# Mutating a minibinder against a Paraburkholderia DUF2591 protein

The target was a DUF2591 domain-containing protein from Paraburkholderia: MNVVELTGADLDYWVARAEGYDAEVIAMHGWRYCRIDVPYHGYQVYEPTQNEMLAARIMQKHFYTVGPAPLEDQNEHGGALRVWMAEAQMNPGFHGLCKADSPWVAICRLRVAEAFWGR

The starting design was a helical minibinder of 93 residues: SAFSSPEEREEHDRLLEEIFEKAKDKKDDPEVRAMISLLINAPSIAAELGLDSLEEFIEFALKLVDSNPRFAPFRKALEKHLEKARRLRREAQ

Here is the predicted structure of the unmutated complex.
């Protein structure tokens, strides 16, 4: 699994796995989305890469920091401010960071990296 | 919560499959994307609106189709699956 390349429903799926959900990716005719099966409540769509409230809850729960990436990362894109960075600073066993063009994707990539690399 | 019946979940999946097939070449169309988003998120939207069944959710979706002519292409599929959802409720009683 290459965390820096994860996007969309596949990233949503691995975040769900990291958070302990029973998850699956539904794929039909080129459409893809992640859903989780919540005991006693049934299926729910799980999209932390596109749902800022879910992404923020993950950041808060795991004490990540999120902000613009350093200027040198922005300069690789012609100086436009488009790159975000998420860092895990409070986990003594994992001090990683992930970047993306979205803060929500950066948070999600970091969550997956932390959950599956720190082992 | 809404759609807790296995039969309703299966019918919801069949509606999604039909809509995805119908829309497979139109992923860039905002109206197609809006309808797909509504249907994928149906259990959450139903719960938020106090709708307790797939039948009630499809009736809500058809009201949206009635109010927006750009959703007209989805009417036939929604009506087909509404009849199936109604049958499921009758058979459960």

The site lay on the target's strands and loops from Ile26 to Gln50, a mix of aromatic, aliphatic and polar side chains. All structures and binding outcomes here were computed, and none came from an assay.

Each variant was made from the running best and compared with it. Below, residues belong to the binder unless marked as the target's.

## Helices 1 and 2 and the loop between them

The starting design had no reliable pose on the target, so none of its residues had assignable contacts. The first variant put valine in place of Ile40, in helix 2. The predicted effect on binding was neutral, and the mutation was not kept. The pose stayed uncertain, though valine, which retains isoleucine's beta branch, was a conservative change.

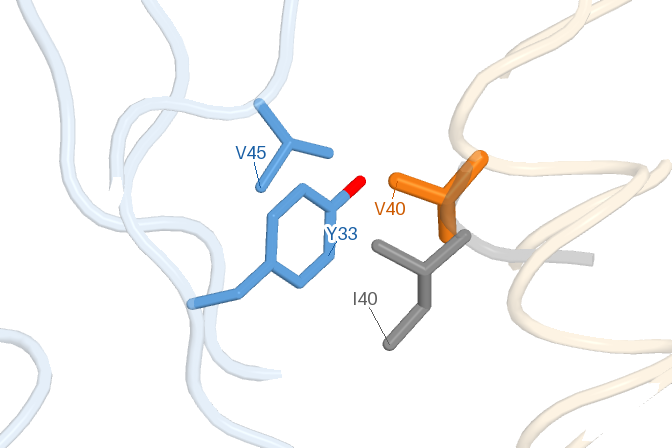
Valine in place of Ile40, with the old side chain gray, the new one orange, and target Tyr33 and Val45 blue. In every panel, a dashed line is a polar contact in that particular model; the text follows the consensus of the predictions, so the two can differ.

Next came tyrosine in place of both Phe20 and Ala23 in helix 1, with proline in place of Lys27 in the following loop. This binder was predicted to grip the target worse. No dependable pose emerged, and the effects of the added hydroxyls, extra bulk and stiffer loop could not be separated.

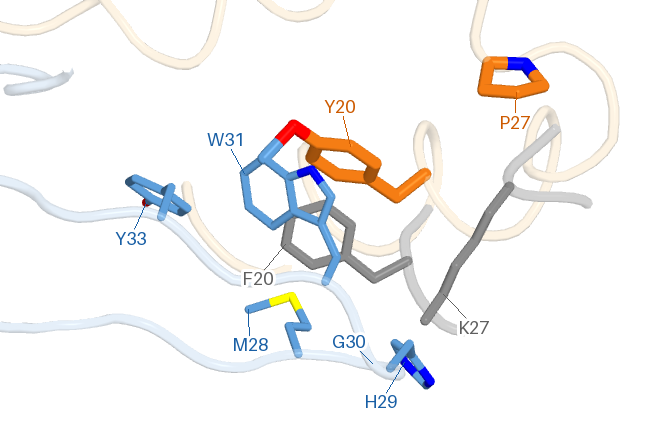
Tyrosine in place of Phe20 and proline in place of Lys27, with target Met28, His29, Gly30, Trp31 and Tyr33.

Carrying asparagine in place of His12 in helix 1, the design was expected to be a weaker binder than the running best. Its placement remained unresolved, but asparagine's low helix propensity was one possible cause.

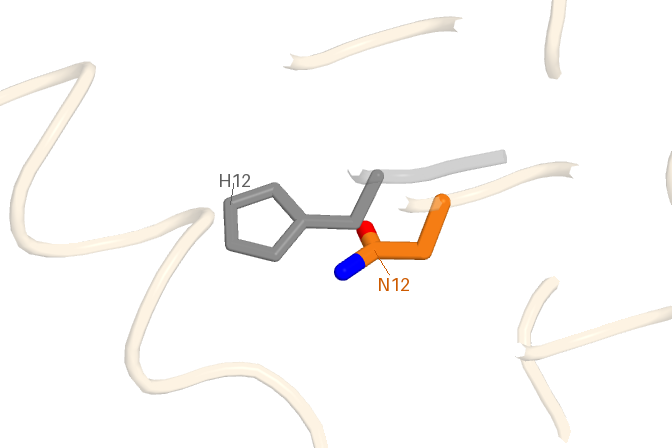
Asparagine in place of His12, with no target residue close enough to draw.

The variant with histidine in place of Glu21, further along helix 1, was modelled to bind about as well and was set aside. Losing this negative charge seemed to matter little while the pose was unsettled.

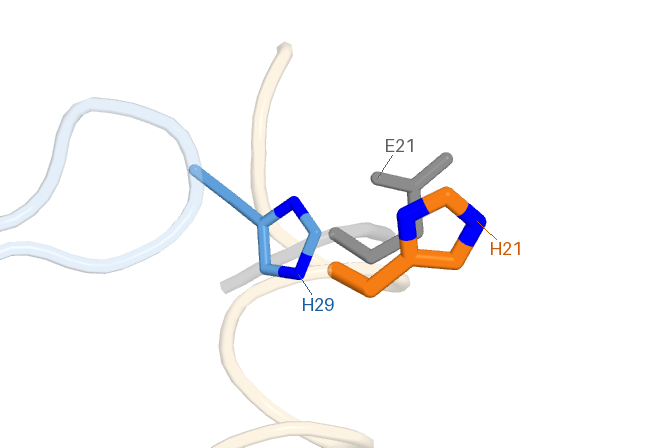
Histidine in place of Glu21, with target His29.

Leucine in place of Asn41, in helix 2, was computed to be unfavorable for binding. It exchanged a polar amide for a hydrophobic group of similar size, but there were no trustworthy contacts to explain the cost.

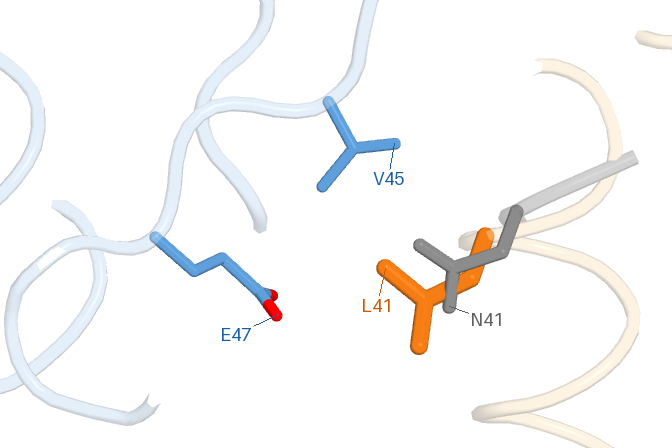
Leucine in place of Asn41, with target Val45 and Glu47.

Bearing phenylalanine in place of Ile36, also in helix 2, the binder was predicted to bind less strongly. A rigid ring may have been hard to accommodate, although the complex was too uncertain to show that.

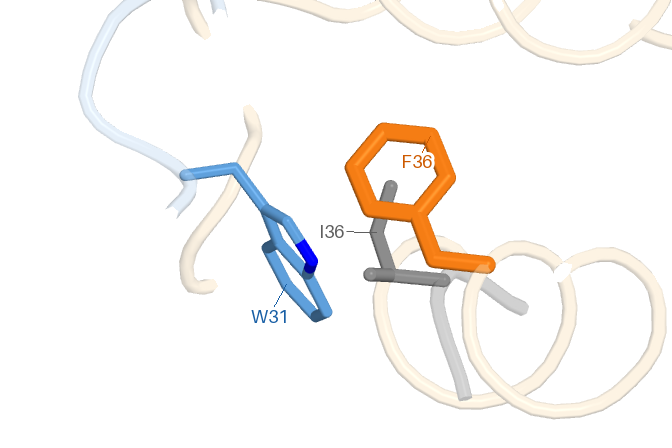
Phenylalanine in place of Ile36, with target Trp31.

Another variant combined threonine in place of Ser1 at the N terminus, aspartate in place of Glu21 and glutamate in place of Ile40. The modelled effect on binding was detrimental, again without a settled pose. Charging a hydrophobic position was a plausible cause, but the other mutations could also have contributed.

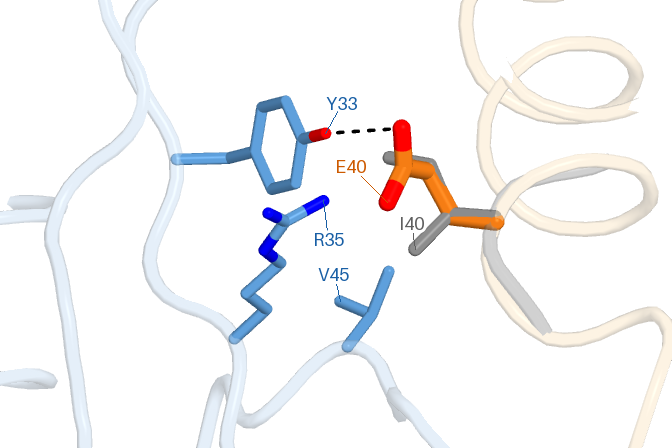
Glutamate in place of Ile40, with target Tyr33, Arg35 and Val45 and the old binder laid onto the new pose.

## Around target His41 to Val45

Still on the starting design, tyrosine went in place of Arg9 in helix 1. With it, the binder was predicted to grip the target better, and it became the running best. A credible pose appeared, in which Tyr9 just grazed target His41 and Tyr43. Such light contact hardly explained the gain.

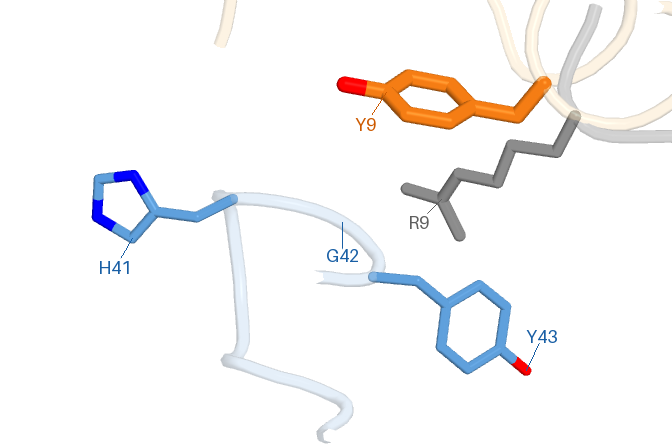
Tyrosine in place of Arg9, with target His41, Gly42 and Tyr43.

The next variant put arginine back in place of Tyr9, serine in place of Asn41 and glutamate in place of Asn68. Tyr9 had brushed target His41 and Tyr43, Asn41 had rested on target Val45, and Asn68, in a loop, had made no lasting contact. The result was expected to be a stronger binder than the running best, and all three mutations were carried forward.

The pose shifted. Ser41 lay against target Gln44 and hydrogen-bonded to the backbone of target Val45, while Arg9 and Glu68 had no steady partners. Elsewhere, Phe20 gained contact with target Ile26 and a hydrogen bond from its own backbone to target Trp31, and Arg33 hydrogen-bonded to target Gln50. A small hydroxyl side chain may have let helix 2 settle against the strand, but serine was never tested alone.

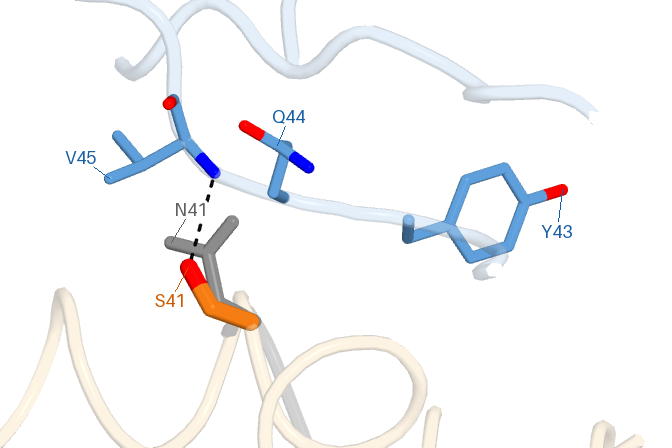
Serine in place of Asn41, with target Tyr43, Gln44 and Val45 and the old binder laid onto the new pose.

Then came valine in place of Glu17, methionine in place of Ile36 and isoleucine in place of Ser41. Glu17 had touched target Met28, Ile36 had sat against target Trp31 and Tyr33, and Ser41 had met target Gln44 and Val45. This variant was predicted to bind far worse, and it could no longer be placed reliably. Isoleucine's side chain could not have made serine's hydrogen bond, but with three contact residues changed together, the blame could not be assigned.

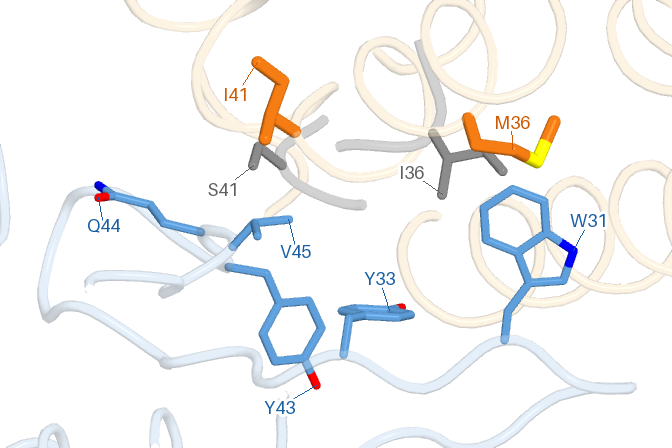
Isoleucine in place of Ser41 and methionine in place of Ile36, with target Trp31, Tyr33, Tyr43, Gln44 and Val45.

## The strand from target Trp31 to Arg35, and the surrounding scaffold

Valine in place of Phe74 altered a helix 4 position with no regular target contact. The mutation was computed to be favorable for binding and joined the running best. Val74 also stayed off the target, but Arg33 gained packing against target Tyr33 and a salt bridge to target Glu47. Meanwhile Ala23 and Val32 lost their packing against target Trp31, and Ala23 lost its backbone hydrogen bond to it. The smaller side chain probably acted indirectly, by adjusting how the helices sat together.

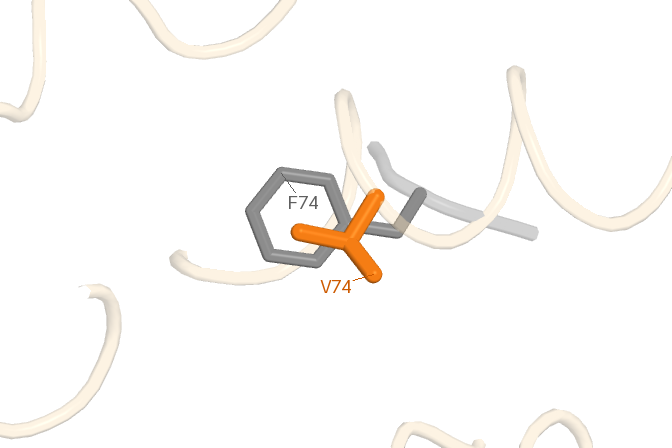
Valine in place of Phe74, with no target residue within drawing range.

Alanine in place of Glu10 trimmed a helix 1 side chain that had no consistent partner on the target. Bearing it, the binder was modelled to bind with about unchanged strength, so Glu10 stayed. Alanine found no partner either, suggesting that this charge mattered little to the interface.

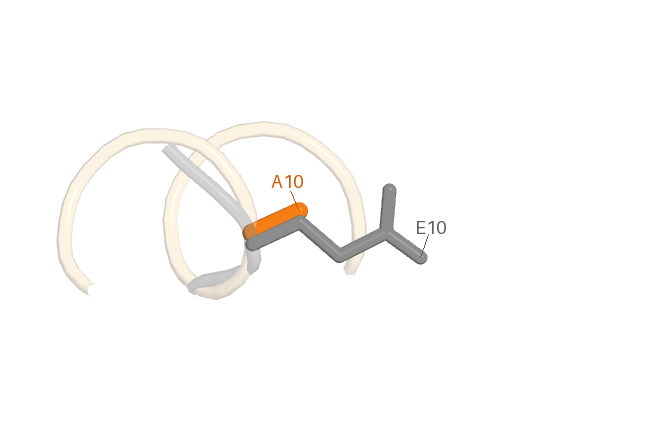
Alanine in place of Glu10, with no target residue near enough to show.

Methionine in place of Ile36 was then tried alone, replacing a residue that lay on target Trp31 and Tyr33. Its predicted effect on binding was detrimental. Met36 kept only the contact with target Trp31, and Arg33 also lost its packing against target Tyr33. Compact, branched isoleucine apparently fitted the two rings better than flexible methionine. A need for that shape would also account for the earlier phenylalanine result.

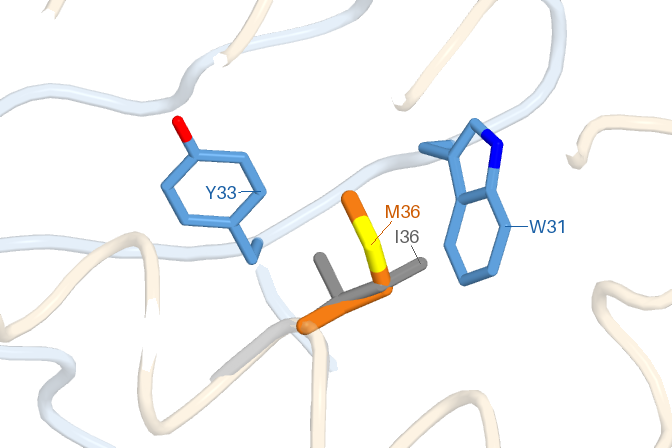
Methionine in place of Ile36, with target Trp31 and Tyr33.

Asparagine in place of His12 came up again, now in a posed design where His12 made no persistent target contact. With it, the binder was expected to grip the target worse. Asn12 made none either, so contacts did not explain the loss. A less stable helix 1 would fit both tests of this mutation.

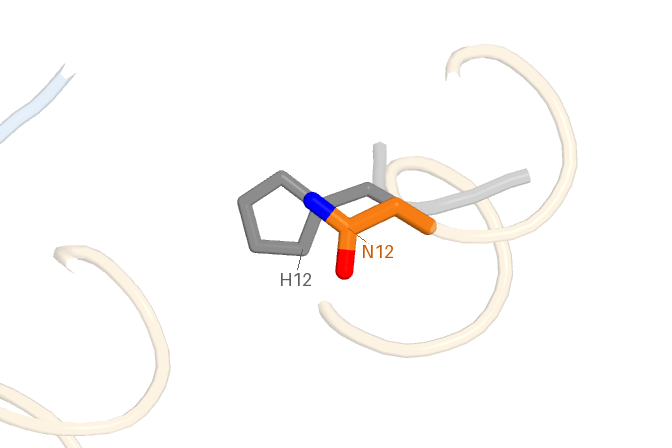
Asparagine in place of His12, with no target residue in range.

Alanine in place of Val32 shortened a helix 2 residue that only skimmed target Trp31. Carrying it, the design was predicted to be a weaker binder than the running best. Ala32 lost even that light touch, suggesting that hydrophobic reach toward the indole ring was useful.

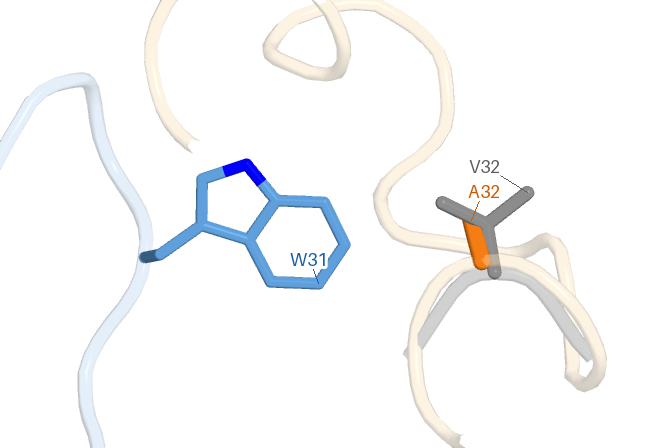
Alanine in place of Val32, with target Trp31.

Leucine went in place of Ile40, which had nestled against target Tyr33, Arg35 and Val45. This variant was computed to bind far worse. Leu40 still met target Tyr33 and Val45 but no longer target Arg35, which also lost its salt bridge with Asp13. Ser44 gained contact with target His41 but lost its hydrogen bonds to the backbone of target Gly42 and Tyr43.

Leucine and isoleucine differ only in where they branch, so the beta branch may have set the spacing for these polar contacts. That would agree with the neutral valine result, although valine was tested before there was a reliable pose.

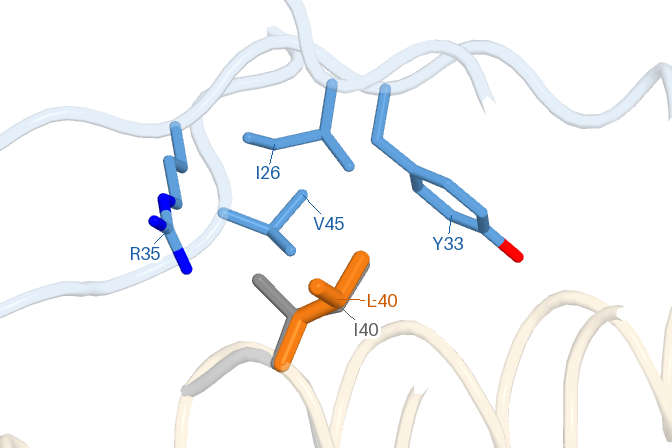
Leucine in place of Ile40, with target Ile26, Tyr33, Arg35 and Val45.

Methionine in place of Val32 came with isoleucine in place of Ala42 in helix 2 and arginine in place of Lys84 in helix 4. Val32 had lightly touched target Trp31, and the other two had no steady contacts. Bearing these mutations, the binder was predicted to bind more strongly, and all three were kept.

Met32 packed against target Trp31, while Ile42 and Arg84 stayed off the interface. Arg9 and His12 gained contact with target Tyr43, as did Ser44 with target Gln44. Methionine's longer reach offered an explanation consistent with the alanine result at this position, but no variant isolated it.

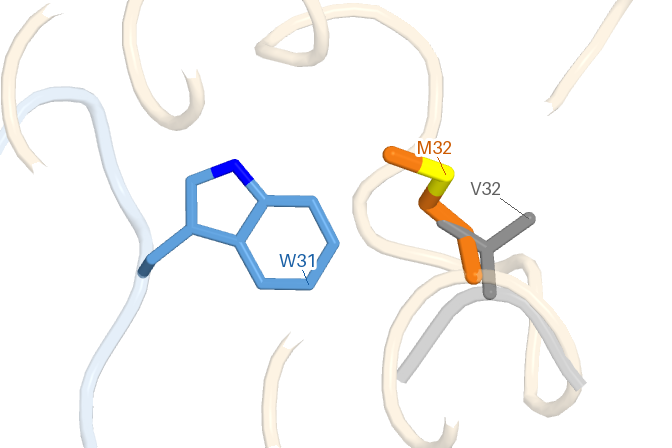
Methionine in place of Val32, with target Trp31.

## The whole interface

That variant was the overall best, predicted to bind far better than the start and with a well-defined interface: SAFSSPEEREEHDRLLEEIFEKAKDKKDDPEMRAMISLLISIPSIAAELGLDSLEEFIEFALKLVDSEPRFAPVRKALEKHLERARRLRREAQ

It differed from the starting design at Met32, Ser41, Ile42, Glu68, Val74 and Arg84.

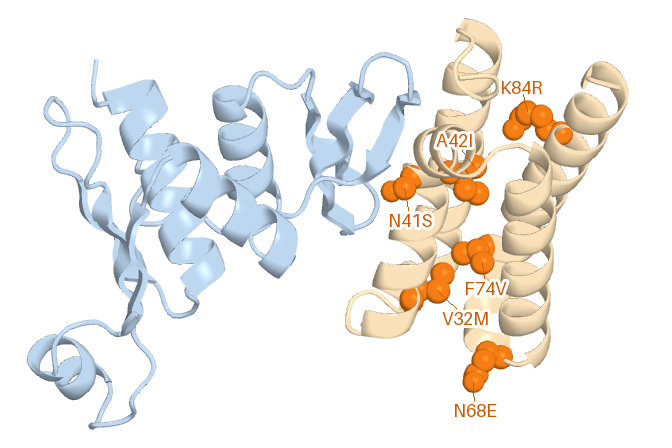
The final complex, with the target pale blue, the binder pale orange and the side chains that differ from the start as orange spheres.

The predictions favored hydrophobic cover for target Trp31 and Tyr33. Phe20 spanned both rings and reached target Ile26, Met28 and His29. Ile36 fitted against the same pair, and the long Met32 side chain added contact with target Trp31. Alongside them, beta-branched Ile40 bridged target Tyr33, Arg35 and Val45.

Around that patch, the favored design supplied complementary charges: Arg9 for target Asp37, Asp13 for target Arg35 and Arg33 for target Glu47. His12 also hydrogen-bonded to target Arg35. Small hydroxyl side chains reached the target's backbone, Ser41 at target Val45 and Ser44 at target Gly42 and Tyr43. Most of these pairings were seen in the model without being tested individually.

The predictions argued against leucine at binder position 40, methionine or phenylalanine at 36, alanine at 32, asparagine at 12 and probably bulky hydrophobic residues at 41. Hydrophobicity alone was not enough: they favored side chains shaped to cover the target's aromatic rings while leaving the neighboring hydrogen bonds and salt bridges within reach.